# A minibinder against a YutD family protein

The starting design is a 67-residue minibinder that rests two helices and their connecting loop against a YutD family protein from Amphibacillus.

Target sequence: MMLEVEVEGQTYQVVENFKDGFQEKAFVERFSDILTKYDFIVGDWGYEQLRLKGFFDDQNTKASFDTKASTIDDYLYEYCNFGCAYFIVKRMG

Starting design: SEEERRERLALYFRRLAMLDRRYPEHPFEELVAAALDFFADQAPLTPEEQAQLVREYEAYREAVRRQ

Backbone model:
């Protein structure tokens, strides 16, 4: 069963959930309306607090060389060291 | 607080280091601008902190070149 969450009028589907990193209450608490512009949101627990960062689909004209979804692995490598818990949500609709 | 400031600087430093390694064809000033933009909405740096980031990264880069 796919996990979905609704926040700020947007629906997100959990498309990756490593080590149960997705916790709805924490996601909603850390969410900011500026994140609604992105196609994907990555959440990681590399530090004490959940960190959220948005990325654009690679074909989105808003994407720059370092904000494409294909660079999410580079982001996780640098910030989610040693297999820390993380998740990726995709904006639906 | 000083702890929060160090955490912000570390966040940007790691980003800049990754971009410099990943995109050696881009001018350094473009990589700095990209790093500053990436976290600007969550953890902005003051102009003084931005200058410190660049100085610390340039020192790191010089040390790495000496291999």
């Amino acid at each position: 069963m796919m996990l979905e969450v609704e926040v700020e009028g947007q629906t997100y589907q959990v498309v990756e959930n490593f080590k149960d990193g997705f916790q709805e209450k924490a996601f909603v608490e850390r969410f900011s309306d500026i994140l609604t512009k992105y196609d994907f949101i990555v959440g990681d627990w590399g530090y004490e607090q959940l960190r959220l960062k948005g990325f654009f689909d690679d074909q989105n004209t808003k994407a720059s060389f370092d904000t494409k979804a294909s660079t999410i692995d580079d982001y996780l490598y640098e910030y989610c060291n040693f297999g820390c818990a993380y998740f990726i949500v995709k904006r639906m609709g | 607080s000083e702890e929060e400031r160090r955490e912000r600087l570390a966040l940007y430093f790691r980003r800049l280091a990754m971009l410099d390694r990943r995109y050696p064809e881009h001018p350094f000033e473009e990589l700095v601008a990209a790093a500053l933009d990436f976290f600007a909405d969550q953890a902005p740096l003051t102009p003084e902190e931005q200058a410190q980031l660049v100085r610390e990264y340039e020192a790191y880069r010089e040390a790495v070149r000496r291999q």

The binder's first helix runs past target Asp66, Asp74, Glu78 and Tyr79. Its loop covers target Phe65, and its second helix reaches target Ile34, Lys53 and Tyr75. All structures and effects here come from a computational prediction, with nothing measured in the lab. Each round alters the parent sequence, the best design up to that point, and is compared with it.

## Round 1: L11A and F38L

Binder Leu11 lies against target Tyr79, and binder Phe38 against target Lys53, Phe55, Thr67 and Tyr75. Shrinking both is predicted to weaken binding, so the parent sequence stays. The variant cannot be placed reliably; lost nonpolar surface is a plausible cause, but neither replacement can be singled out.

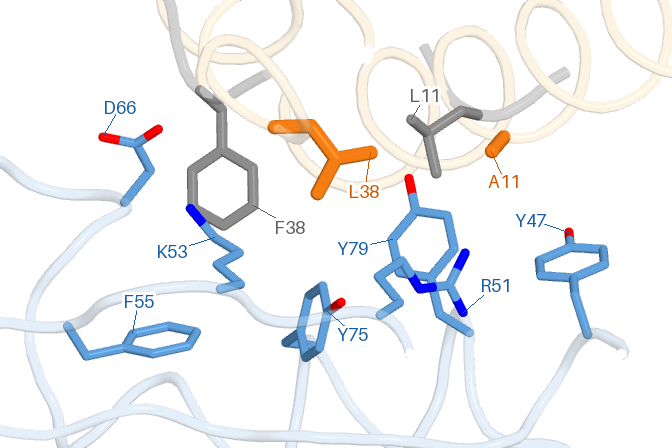
L11A and F38L near target Lys53, Tyr75 and Tyr79, with old side chains gray, new ones orange and target residues blue. Only one of the repeated predictions is pictured each time, with dashes for its possible hydrogen bonds; the description keeps to bonds found in a majority of the models.

## Round 2: R22F and F38M

Binder Arg22 forms a salt bridge with target Asp74, while binder Phe38 meets the patch around target Tyr75. The variant is predicted to bind worse and is dropped. Its position is uncertain, and losing either the charge pair or the ring at 38 could be responsible.

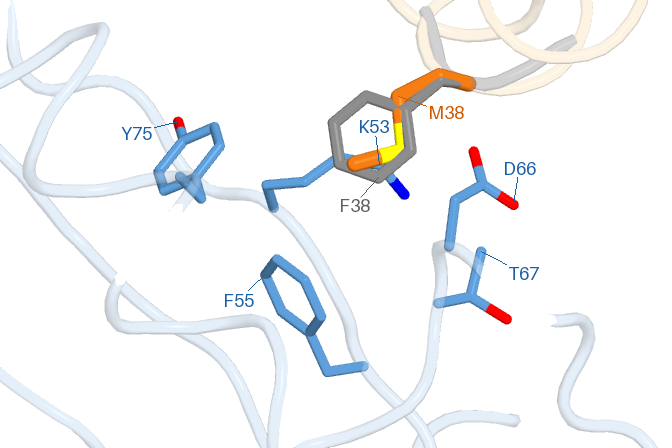
F38M overlaid on the parent's pose, beside target Lys53, Phe55 and Tyr75.

## Round 3: A17E and Y23W

Binder Ala17 has no steady partner, and Tyr23 in the loop touches target Phe65. Together the replacements are predicted to strengthen binding, and both are kept. Trp23 spans target Phe65, Asp66 and Thr71, whereas Glu17 sits near the like-charged target Glu78. The broader ring seems the likelier contributor, though this round does not separate them.

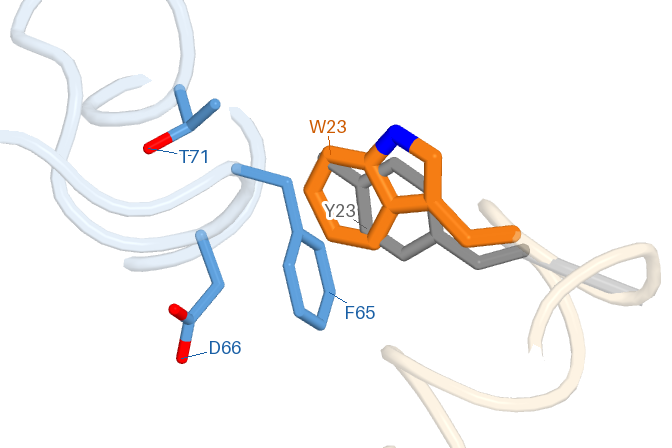
Y23W with target Phe65, Asp66 and Thr71.

## Round 4: R15Y and M18F

Binder Arg15 forms a salt bridge and a hydrogen bond with target Asp66, and binder Met18 rests on target Asp74 and Glu78. The new design is predicted to bind more tightly and becomes the parent sequence.

Tyr15 hydrogen-bonds to target Lys53 and Asp66, Phe18 keeps methionine's partners, and both rings meet target Tyr75 and Tyr79. Elsewhere, binder Asp41 gains a hydrogen bond to target Ser32, while binder Leu11 and Phe38 lose some packing. The aromatic cluster probably buries enough surface to outweigh the lost salt bridge.

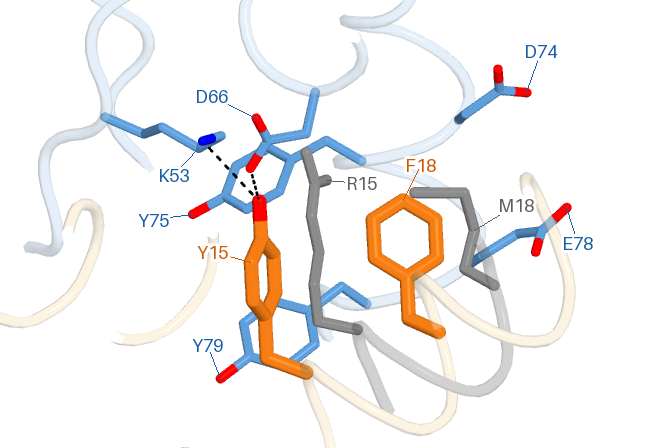
R15Y and M18F among target Lys53, Asp66, Tyr75 and Tyr79.

## Round 5: Y15R and W23Y

Binder Tyr15 links target Lys53 and Asp66, and binder Trp23 covers target Phe65, Asp66 and Thr71. Restoring both starting residues is predicted to weaken binding greatly, and neither is retained. Arg15 regains its salt bridge but leaves the target tyrosines, as does binder Phe18, while Tyr23 reaches only Phe65. This suggests that the charge pair cannot make up for the lost ring contacts.

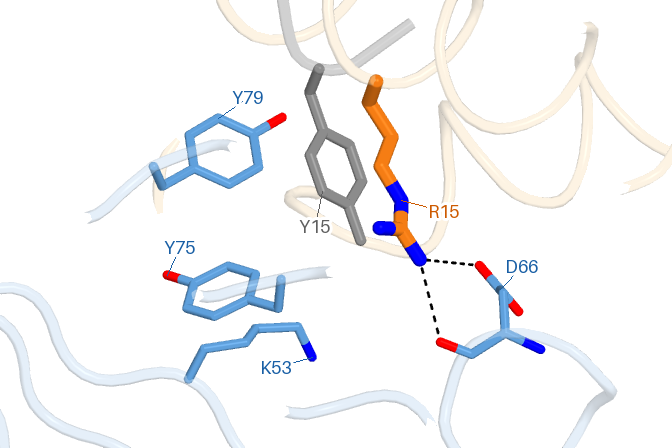
Y15R beside target Lys53, Asp66, Tyr75 and Tyr79.

## Round 6: A34F and Q42M

Binder Ala34 sits against target Phe65, and binder Gln42 grazes target Arg30, Arg51 and Leu52. This variant is predicted to bind far worse and is set aside. No dependable arrangement emerges. A ring at 34 may crowd Phe65, although Met42 could also contribute.

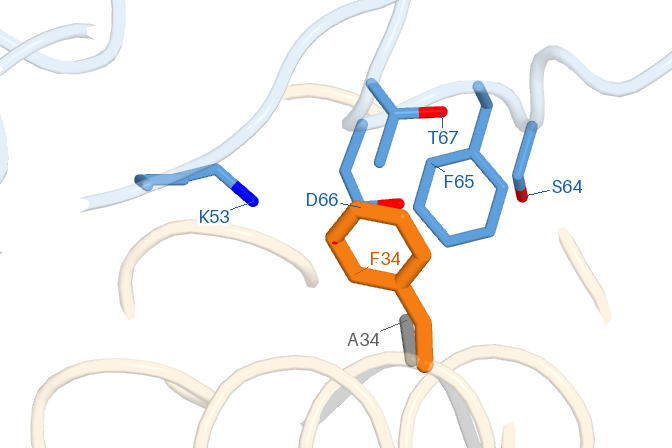
A34F superimposed on the parent's pose, near target Ser64, Phe65 and Asp66.

## Round 7: R14E and Q42Y

Binder Arg14 packs against and hydrogen-bonds with target Tyr47 and Tyr79, while binder Gln42 makes only glancing contact around target Arg30. Predicted binding is essentially unchanged, so the parent sequence stands. Glu14 keeps a hydrogen bond to Tyr47, and Tyr42 lies against Arg30 and hydrogen-bonds to it. A gain at one position may offset a loss at the other.

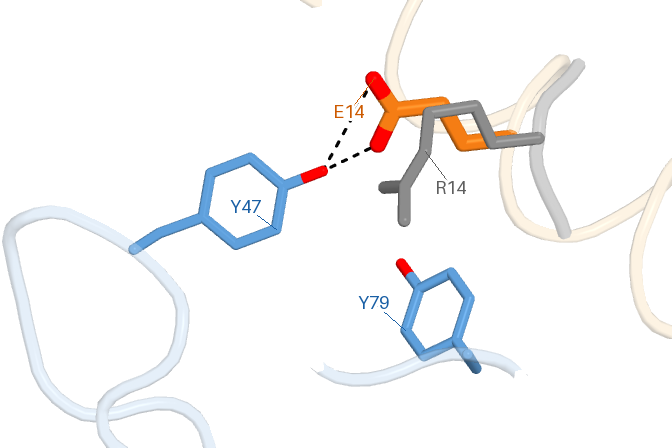
R14E with target Tyr47 and Tyr79.

## Round 8: H26I

His26 in the binder's loop touches target Phe65. With isoleucine there, the design is predicted to bind better, and the replacement is carried forward. Ile26 meets the same ring, which presumably suits a nonpolar neighbor better than a polar imidazole. Binder Arg14 also gains a hydrogen bond to the backbone of target Glu78, while the backbone of binder Leu11 loses one to target Tyr79.

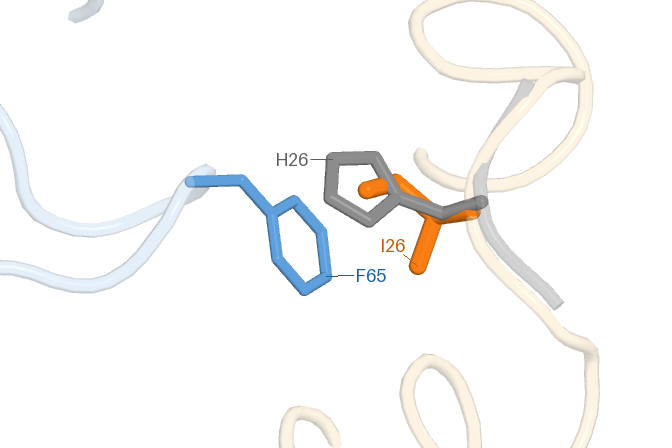
H26I next to target Phe65.

## Round 9: F18R

Binder Phe18 lies across target Asp74, Tyr75 and Glu78. The arginine variant is predicted to bind much more weakly and is discarded. Arg18 forms a salt bridge with Asp74 and touches target Tyr75, Glu78 and Tyr79, so the contacts alone do not explain the drop. Partly burying a charge may cost more than the pairing returns.

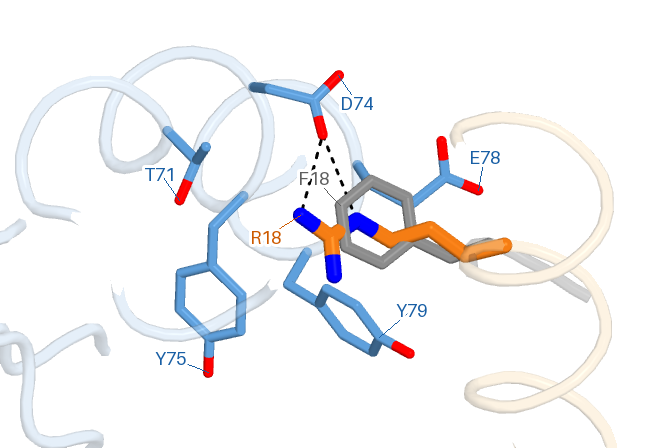
F18R among target Asp74, Tyr75, Glu78 and Tyr79.

## Round 10: W23L

Binder Trp23 spreads over target Phe65, Asp66 and Thr71. Leucine is predicted to weaken binding sharply, so tryptophan stays. Leu23 touches only Phe65, the binder shifts, and its Arg21 loses a salt bridge to target Glu78. The large indole ring appears to help seat the whole binder.

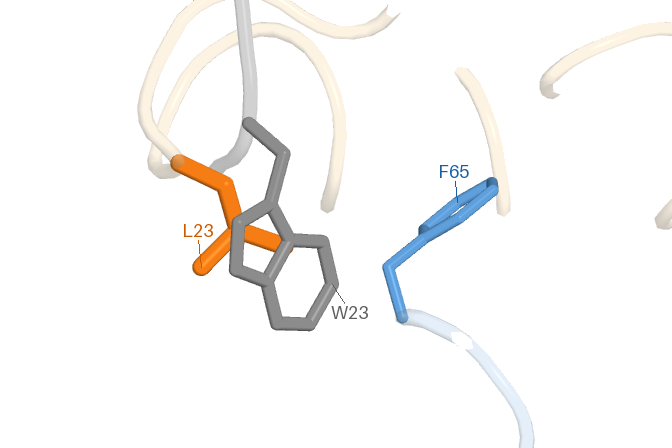
W23L beside target Phe65, with the old binder overlaid on the new pose.

## Round 11: A34N and D41I

Binder Ala34 contacts target Phe65, while binder Asp41 hydrogen-bonds to target Ser32 and leans on target Ile34. The resulting design is predicted to bind worse and is not kept. Asn34 hydrogen-bonds to target Ser64 and Asp66, and Ile41 trades the Ser32 bond for contact with target Leu35. That lost bond, or the cost of stripping water from asparagine, might outweigh the added contacts.

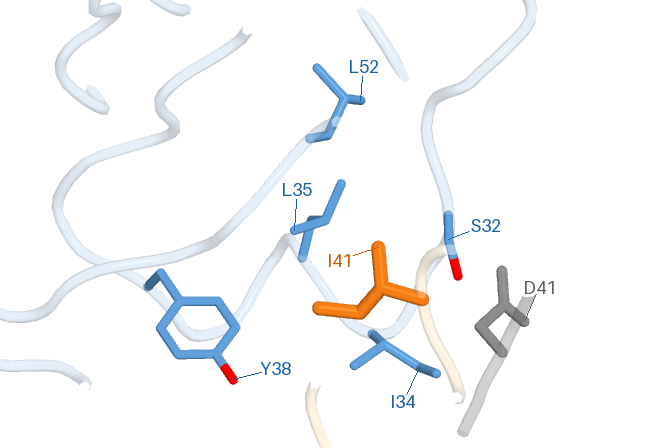
D41I near target Ser32, Ile34 and Leu35.

## Round 12: F18M

Binder Phe18, against target Asp74, Tyr75 and Glu78, returns to the starting methionine. This alone is predicted to weaken binding greatly, and Phe18 remains. Met18 touches target Glu78 and Tyr79 but misses Asp74 and Tyr75. Taken with the arginine result, this suggests that the site prefers a rigid, flat ring to a flexible chain.

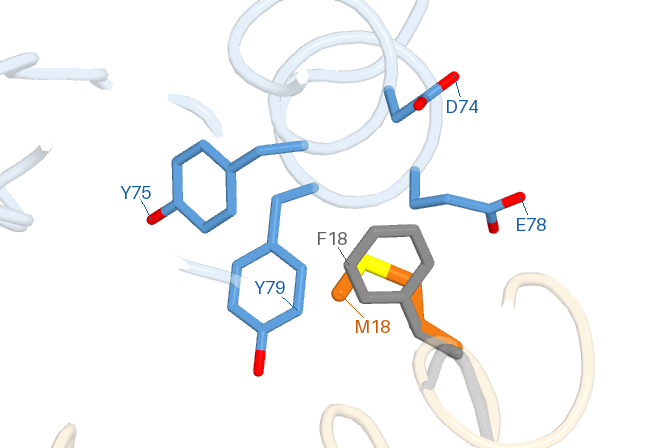
F18M with target Asp74, Tyr75, Glu78 and Tyr79.

## Round 13: F18R and L19E

Binder Phe18 covers the target helix around Tyr75, and binder Leu19 touches target Phe65 and Asp66. With both charged, the design is predicted to bind far worse and is dropped. Its placement is unreliable. F18R was already very costly alone, so any additional harm from putting Glu19 near the acidic Asp66 is unresolved.

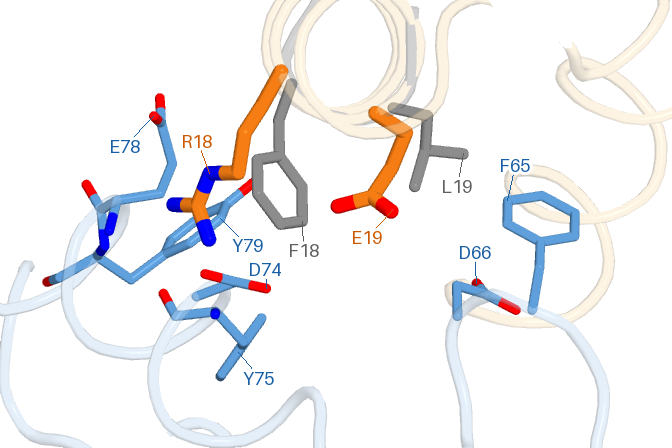
F18R and L19E overlaid on the parent's pose, near target Phe65, Asp66 and Tyr75.

## Round 14: F18V and W23K

Binder Phe18 and Trp23 occupy the patches around target Tyr75 and Phe65, respectively. The variant is predicted to bind much more weakly, leaving the parent sequence in place. There is no trustworthy structure to inspect, but the result agrees with the earlier single replacements of each ring.

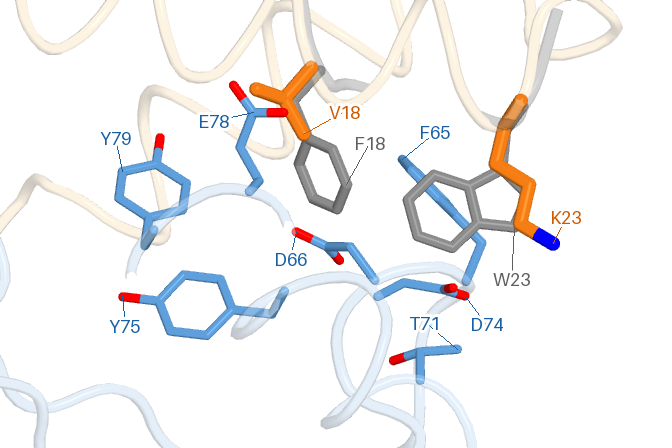
F18V and W23K superimposed on the parent's pose, near target Phe65, Thr71 and Tyr75.

## Round 15: R14K and Q42G

Binder Arg14 engages both the side chain and backbone of target Glu78 and rests on target Tyr79. Binder Gln42 hydrogen-bonds to the backbone of target Arg30. The pair of replacements is predicted to weaken binding and is not adopted. Lys14 contacts target Tyr47 and Tyr79 but not Glu78, Gly42 has no lasting contact, and binder Asp41 loses its bond to target Ser32. Any of these could matter, as could glycine's tendency to loosen helices.

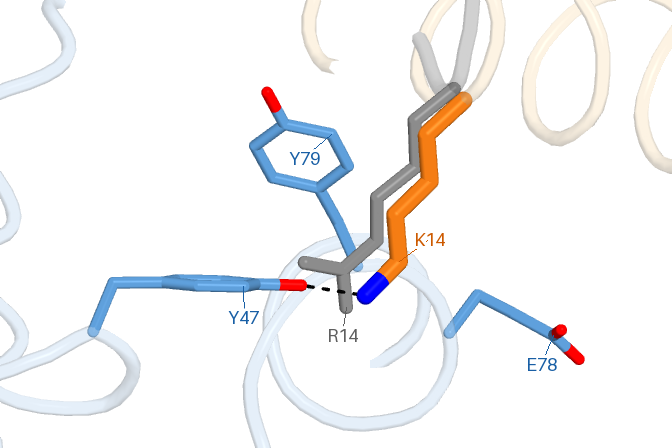
R14K with target Tyr47, Glu78 and Tyr79.

## Round 16: R14I

Binder Arg14, the partner of target Glu78 and Tyr79, is now replaced alone. The design is predicted to bind worse, so arginine stays. Ile14 keeps only the Tyr79 contact. Polar bonding probably helps here, though a positive charge may not be essential, since glutamate was tolerated alongside Q42Y.

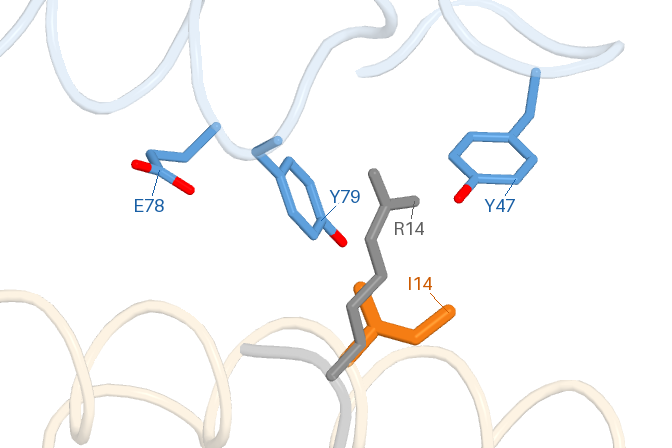
R14I beside target Tyr47, Glu78 and Tyr79.

## The final design and what the target wants

The best design comes from round 8 and carries R15Y, A17E, M18F, Y23W and H26I. It is predicted to bind far better than the start, with moderate confidence in the modelled interface.

Final design: SEEERRERLALYFRYLEFLDRRWPEIPFEELVAAALDFFADQAPLTPEEQAQLVREYEAYREAVRRQ

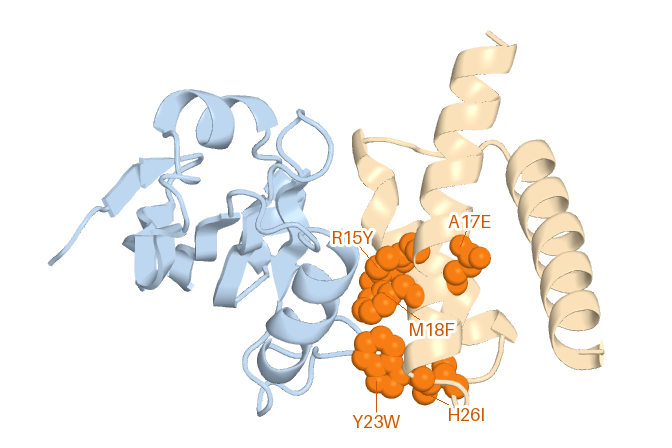
The final complex, with the target pale blue, the binder pale orange and side chains that differ from the start as orange spheres.

The predictions most clearly favor two aromatic anchors on the binder: phenylalanine at 18 against target Asp74, Tyr75 and Glu78, and tryptophan at 23 across target Phe65, Asp66 and Thr71. They also favor nonpolar isoleucine at 26, which joins binder Leu19, Leu31 and Ala34 around Phe65. Tyrosine at binder position 15 offers both a ring and hydrogen bonds to target Lys53 and Asp66, although it is never tested alone.

Around this core, binder Arg14 and Arg21 pair with target Glu78, and binder Arg22 with target Asp74. Paired replacements tentatively support keeping the binder's small Ala34, aromatic Phe38 and polar Asp41.

The predictions argue against smaller, flexible or charged substitutes for the anchors, and against a purely nonpolar side chain at 14. Even beside the target's acidic residues, a new salt bridge is not predicted to repay the loss of a well-seated ring.